User: The target is Selenoprotein F from Bdelloidea.

Target sequence: MHSVKFLTVFFGQLLLRIVFVTSDSLSSIQCLDRGFSPDNLLCSNCHDLKQFKLNELENTCQQCCTLTDNEEDKTIKYHRAILTLCKCKFGRYPQIEAFINSKRPQRFPTFSFKHVAGAEPVLHLYNDEDEEIQSLGIEKWDTDTLTTFLEENLRV

Starting binder: GPLSMKEIAKILSDTFVDNLDDDEKKEYEELKKKAKEKKGKEKEEAKAELRSYVQRQNVKFLSKLGGMFTPELQQKVQDILMDEMEAFLQ

Expert: Every structure here, and every gain, loss or lack of change in binding, is a computational estimate rather than a measurement.

User: Binder I8 rests on target R34, F36 and L57, and V59 on target F149. Any binding benefit from I8→V with V59→I?

Expert: Yes, a predicted benefit, and both carry forward. V8 meets target L54 and L57, while I59 spans target T148, F149 and E152. The packing may fit better, though neither substitution can take sole credit.

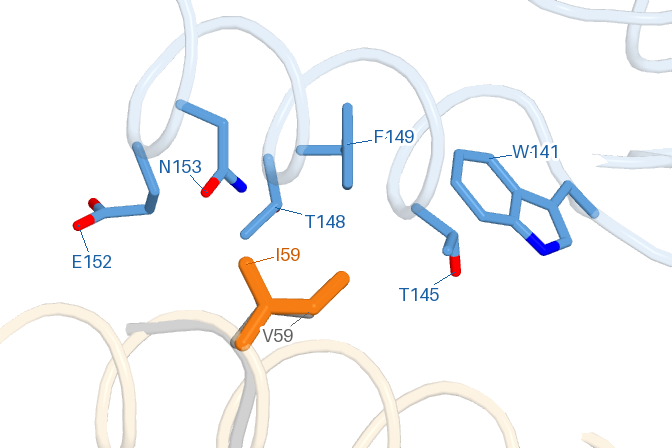
V59→I near target T148, F149 and E152, with the old side chain gray, the new one orange and target residues blue. The close-ups each come from a single predicted structure, whose polar contacts are dashed; a bond that most other predictions lack is treated as absent in the text.

User: Binder L12 touches target F52 and L54; binder P71 and Q78 lack steady contacts. Adding L12→I, P71→G and Q78→M would impair recognition. True?

Expert: Not true; predicted recognition improves, making this the best design so far. I12 sits against target L54 and L57, the G71 backbone hydrogen-bonds to target Q134, and M78 grazes target W141. Hydrophobic fit or the new bond could be responsible.

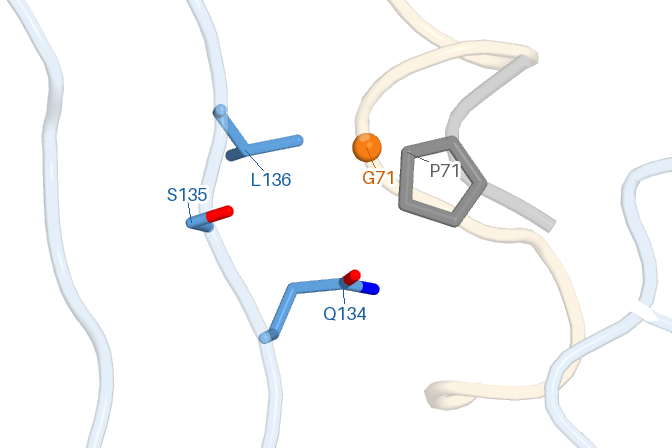
P71→G beside target Q134, S135 and L136.

User: In helix 1, binder T15 leans on target K53 and L54, while binder F88 has no steady partner. Are T15→S and F88→E expected to increase affinity?

Expert: No; no change is expected, and neither is kept. S15 retains only target L54 and E88 stays unengaged, so threonine's methyl group seems dispensable.

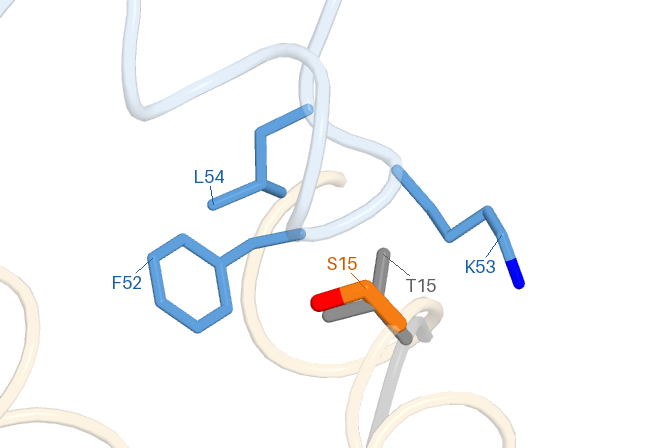
T15→S beside target F52, K53 and L54.

User: Binder I11 touches target E56 and L57, and I59 touches target W141 and F149. Binder Q55 hydrogen-bonds to target T145 and the K140 and D142 backbones. True or false: I11→V, Q55→K and I59→F make a weaker binder.

Expert: True, it is predicted to become far weaker. V11 keeps its partners, but K55 and F59 lose theirs, and binder S52 loses its bond to target D142. Lysine cannot copy glutamine's bonding pattern, and phenylalanine may be too bulky; either could unseat helix 3.

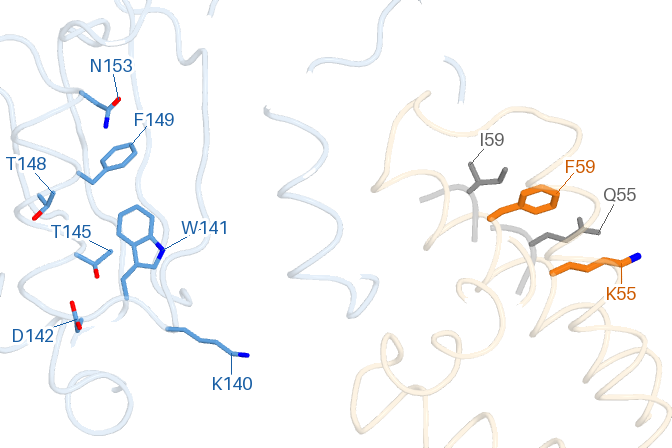
I59→F and Q55→K near target K140, W141, D142, T145 and F149.

User: Binder V8 touches target L57, G71 bonds to target Q134, and Q74 meets target L136. Are V8→T, G71→P and Q74→P tolerated without loss of affinity?

Expert: Yes, with predicted affinity unchanged, though none is kept. T8 adds a hydrogen bond to the target R34 backbone, P71 preserves the Q134 bond, and P74 loses contact. That bond evidently does not need glycine.

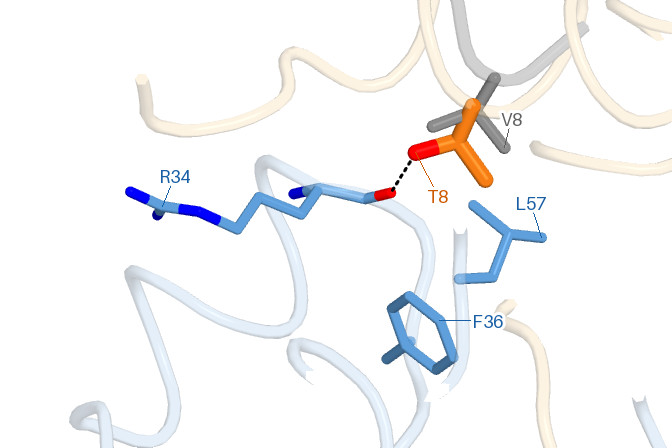
V8→T among target R34, F36 and L57.

User: Binder N19 lies against target F52 and bonds to its backbone. Any benefit from N19→Q plus G71→S, at the bond to target Q134?

Expert: No predicted benefit, no harm. Q19 keeps both interactions, probably because it is still an amide, while S71 touches Q134 without the bond. The best design so far stands.

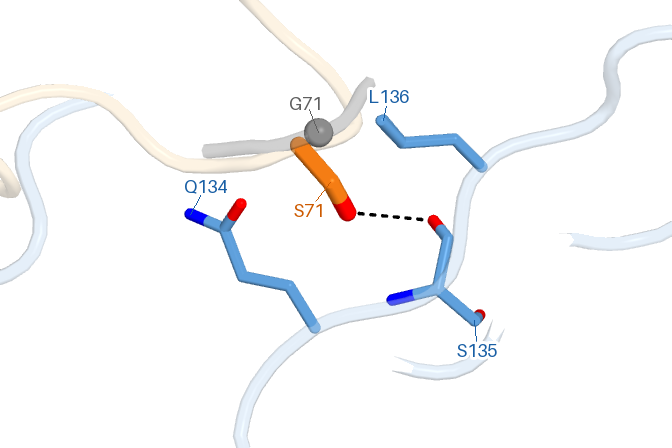
G71→S beside target Q134, S135 and L136.

User: Binder L3 grazes target R34, E56, L57 and T60; N19 bonds to target F52, and Q55 to target K140, D142 and T145. L3→V, N19→E and Q55→I would impair recognition. True?

Expert: True, modelled recognition is impaired. V3 grazes only R34, while E19 and I55 touch F52 and T145 respectively without hydrogen bonds. Losing those bonds is a plausible cause, as isoleucine has no polar group to offer.

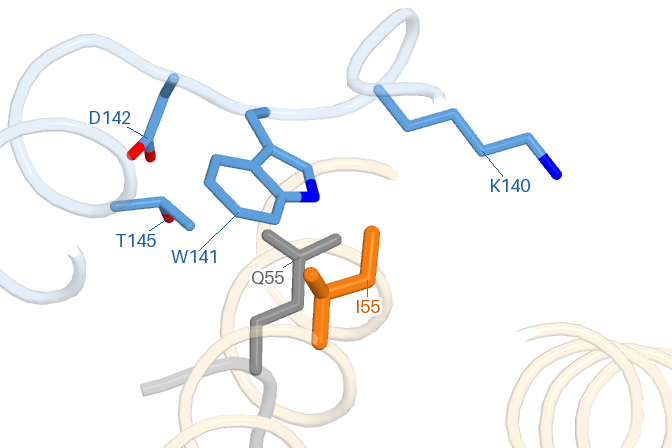
Q55→I near target K140, D142 and T145.

User: Binder G67 brushes target S37 and N40, and G71 bonds to target Q134. Are G67→N and G71→L expected to increase affinity?

Expert: No; no change is expected, so neither stays. N67 reaches target N40 and T75 and bonds to the target K74 and I76 backbones; L71 covers target Q134 and L136. Binder Q55 loses its bond to target K140, perhaps offsetting these gains.

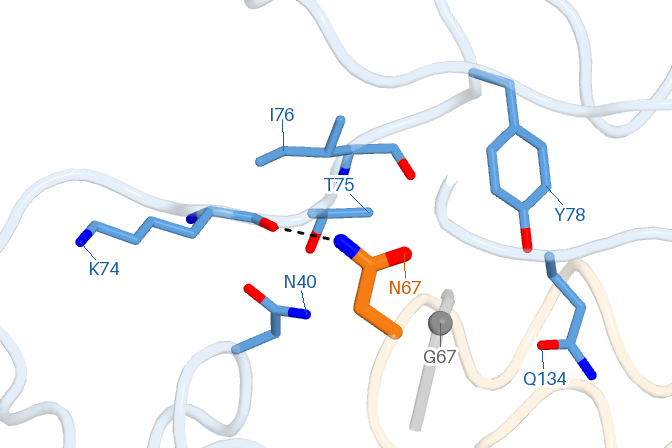
G67→N near target N40, K74, T75 and I76.

User: Binder N58 and E72 have no steady partners, and Q74 touches target L136. True or false: N58→L, E72→K and Q74→M weaken binding.

Expert: False; predicted binding barely shifts, and none is kept. L58 and K72 remain unengaged, which probably explains their tolerance. M74 adds a contact with target W141 to no evident advantage.

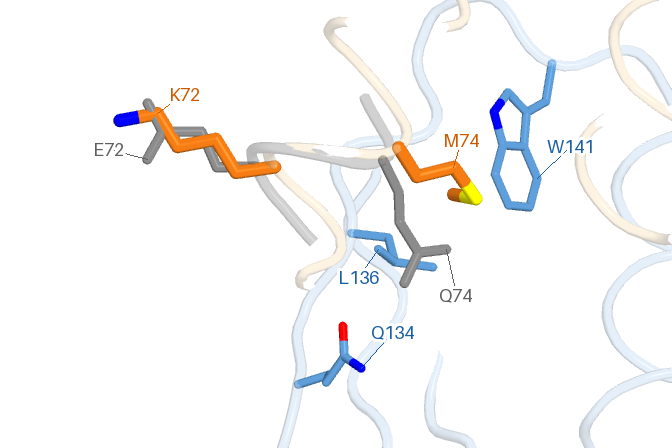
Q74→M and E72→K near target Q134, L136 and W141.

User: Binder M68 nestles against target L41, N45 and L49, and F69 against target F36, while Q55 bonds to target K140, D142 and T145. Are Q55→K, M68→H and F69→Q tolerated?

Expert: No, much of the predicted affinity is lost. H68 touches F36 and L41 but leaves N45 and L49, Q69 leaves F36, and K55 keeps only the K140 bond. Polar replacements probably suit the largely hydrophobic patch poorly, though K55 may share the blame.

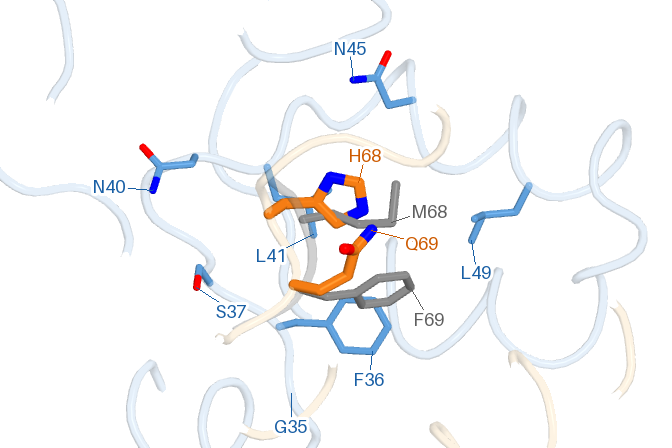
M68→H and F69→Q near target F36, L41, N45 and L49.

User: Binder G66 skims target T75 and I76, and L73 rests on target G35. Any benefit from G66→Y with L73→S?

Expert: None. The pair is a large predicted liability. Y66 meets target F149, S73 hardly reaches G35, and binder M5 loses target D33, R34 and G35. A bulky ring replacing glycine, or the loss of leucine's support, may shift the whole binder.

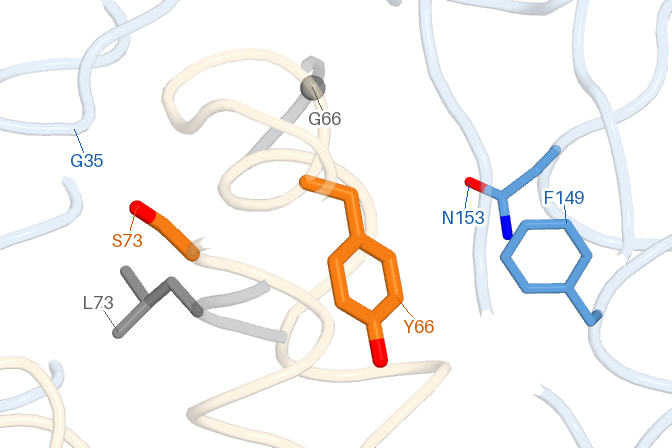
G66→Y and L73→S near target G35, F149 and N153, with the old binder laid onto the new pose.

User: Binder L3 lightly touches target R34, E56, L57 and T60, I12 meets target L54 and L57, and M78 grazes target W141. L3→I, I12→W and M78→Y would impair recognition. True?

Expert: True, predicted recognition is severely impaired. I3 makes a backbone bond to R34, but W12 keeps only L54 and Y78 loses W141. Binder Q55 also loses its bonds to target K140 and T145, suggesting that the larger rings disturb the fit.

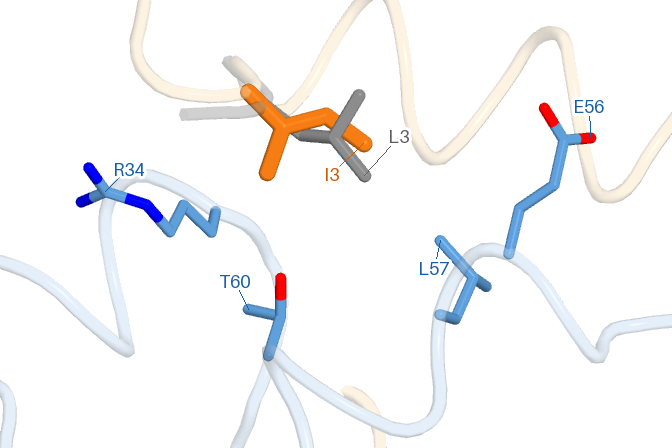
L3→I near target R34, E56, L57 and T60.

User: Binder Q55 bonds to target K140, D142 and T145, and binder D79 forms a salt bridge with that same K140. Are Q55→N and D79→Y expected to increase affinity?

Expert: No; a decrease is expected. N55 scarcely reaches D142 and T145, so its amide probably falls short. Y79 bonds to target G137 and E139 but gives up the charge pairing, which may also cost something.

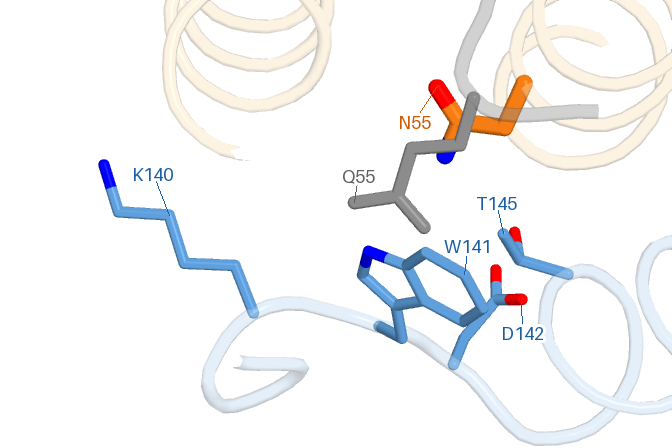
Q55→N near target K140, D142 and T145.

User: Binder I12 touches target L54 and L57, and Q74 touches target L136. True or false: I12→V and Q74→N weaken binding.

Expert: False; computed binding hardly moves, and neither is kept. V12 holds only L54 and N74 disengages, while binder V8 gains target F36, possibly compensating.

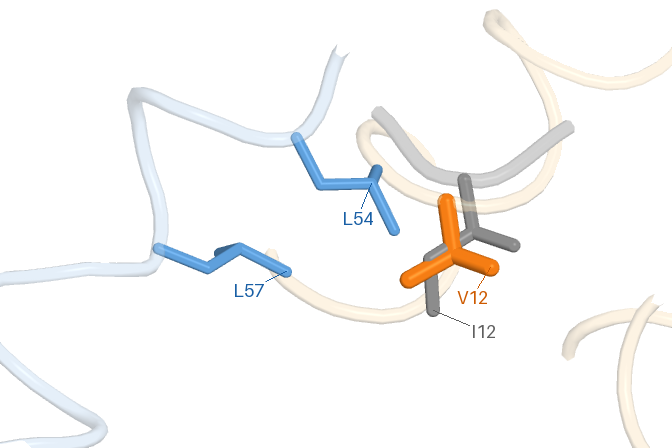
I12→V beside target L54 and L57.

User: Binder L65 lies on target F52, and Q55 bonds to target K140, D142 and T145. Are Q55→A and L65→A tolerated without loss of affinity?

Expert: No, predicted affinity is lost. A55 merely touches T145, and A65 has no steady contact. Alanine seems too small to do either job, though the two effects cannot be separated.

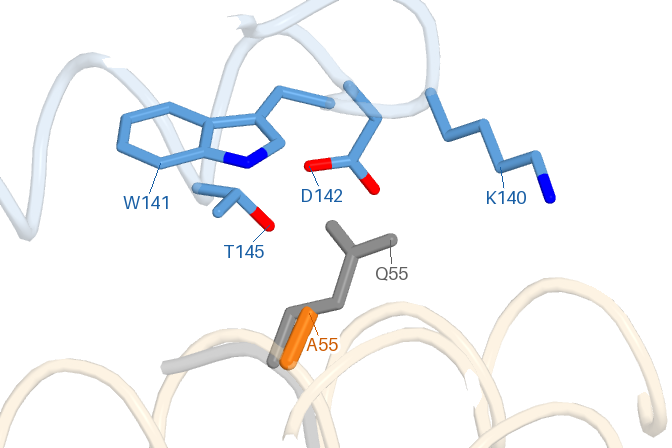
Q55→A near target K140, D142 and T145.

User: Binder N19 and K64 both touch target F52, with N19 bonding to its backbone, and I59 meets target W141 and F149. Any benefit from N19→E, I59→V and K64→I?

Expert: Yes, a predicted benefit, and all three are kept. E19 stays on F52 without the bond, I64 lies against F52, and V59 touches target W141, T148 and F149. Isoleucine may suit the F52 ring better than lysine does, but its effect is not isolated. N19→E also appears in a losing design, which hints that Q55→I or L3→V causes that loss.

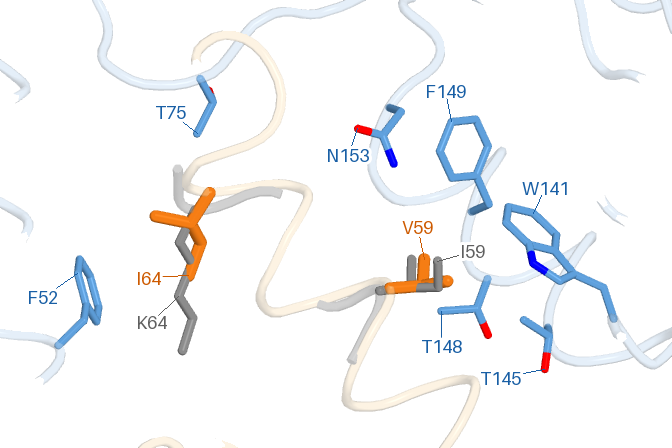
I59→V and K64→I near target F52, W141, T148 and F149.

User: Which design is best overall?

Expert: This last one, which is predicted to bind far better than the start. It carries I8→V, L12→I, N19→E, K64→I, P71→G and Q78→M, with position 59 back to valine.

Final binder: GPLSMKEVAKIISDTFVDELDDDEKKEYEELKKKAKEKKGKEKEEAKAELRSYVQRQNVKFLSILGGMFTGELQQKVMDILMDEMEAFLQ

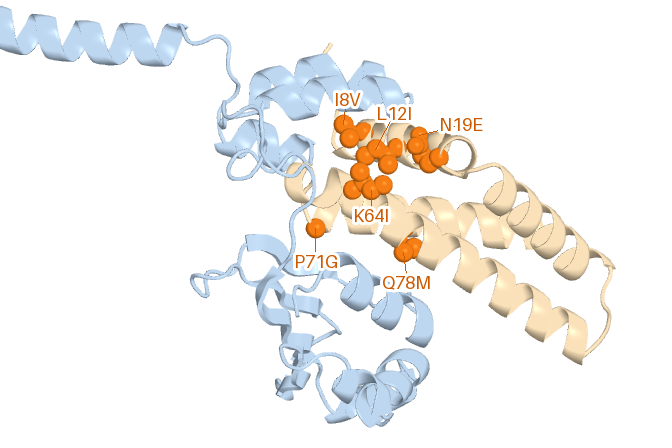
The final complex, with the target pale blue, the binder pale orange and side chains that differ from the start as orange spheres.

User: What does this target want from a binder?

Expert: The predictions favor glutamine at binder position 55, long and polar enough to bond with target K140, D142 and T145. Every design replacing it fares worse, although always alongside other substitutions.

They also favor modest aliphatic side chains at binder 8 and 12, near target L54 and L57, and valine or isoleucine at 59, against target F149. Binder F61, I64 and L65 give target F52 a hydrophobic surround, while binder M68 and F69 cover target F36, L41 and L49. Binder L73 on target G35 and binder D79 opposite target K140 look worth keeping, whereas binder positions 71 and 74 accept varied residues.

Judging from the grouped substitutions, the predictions disfavor large aromatics at binder 12, 59, 66 and 78, polar replacements at 68, 69 and 73, and trimming L65 to alanine.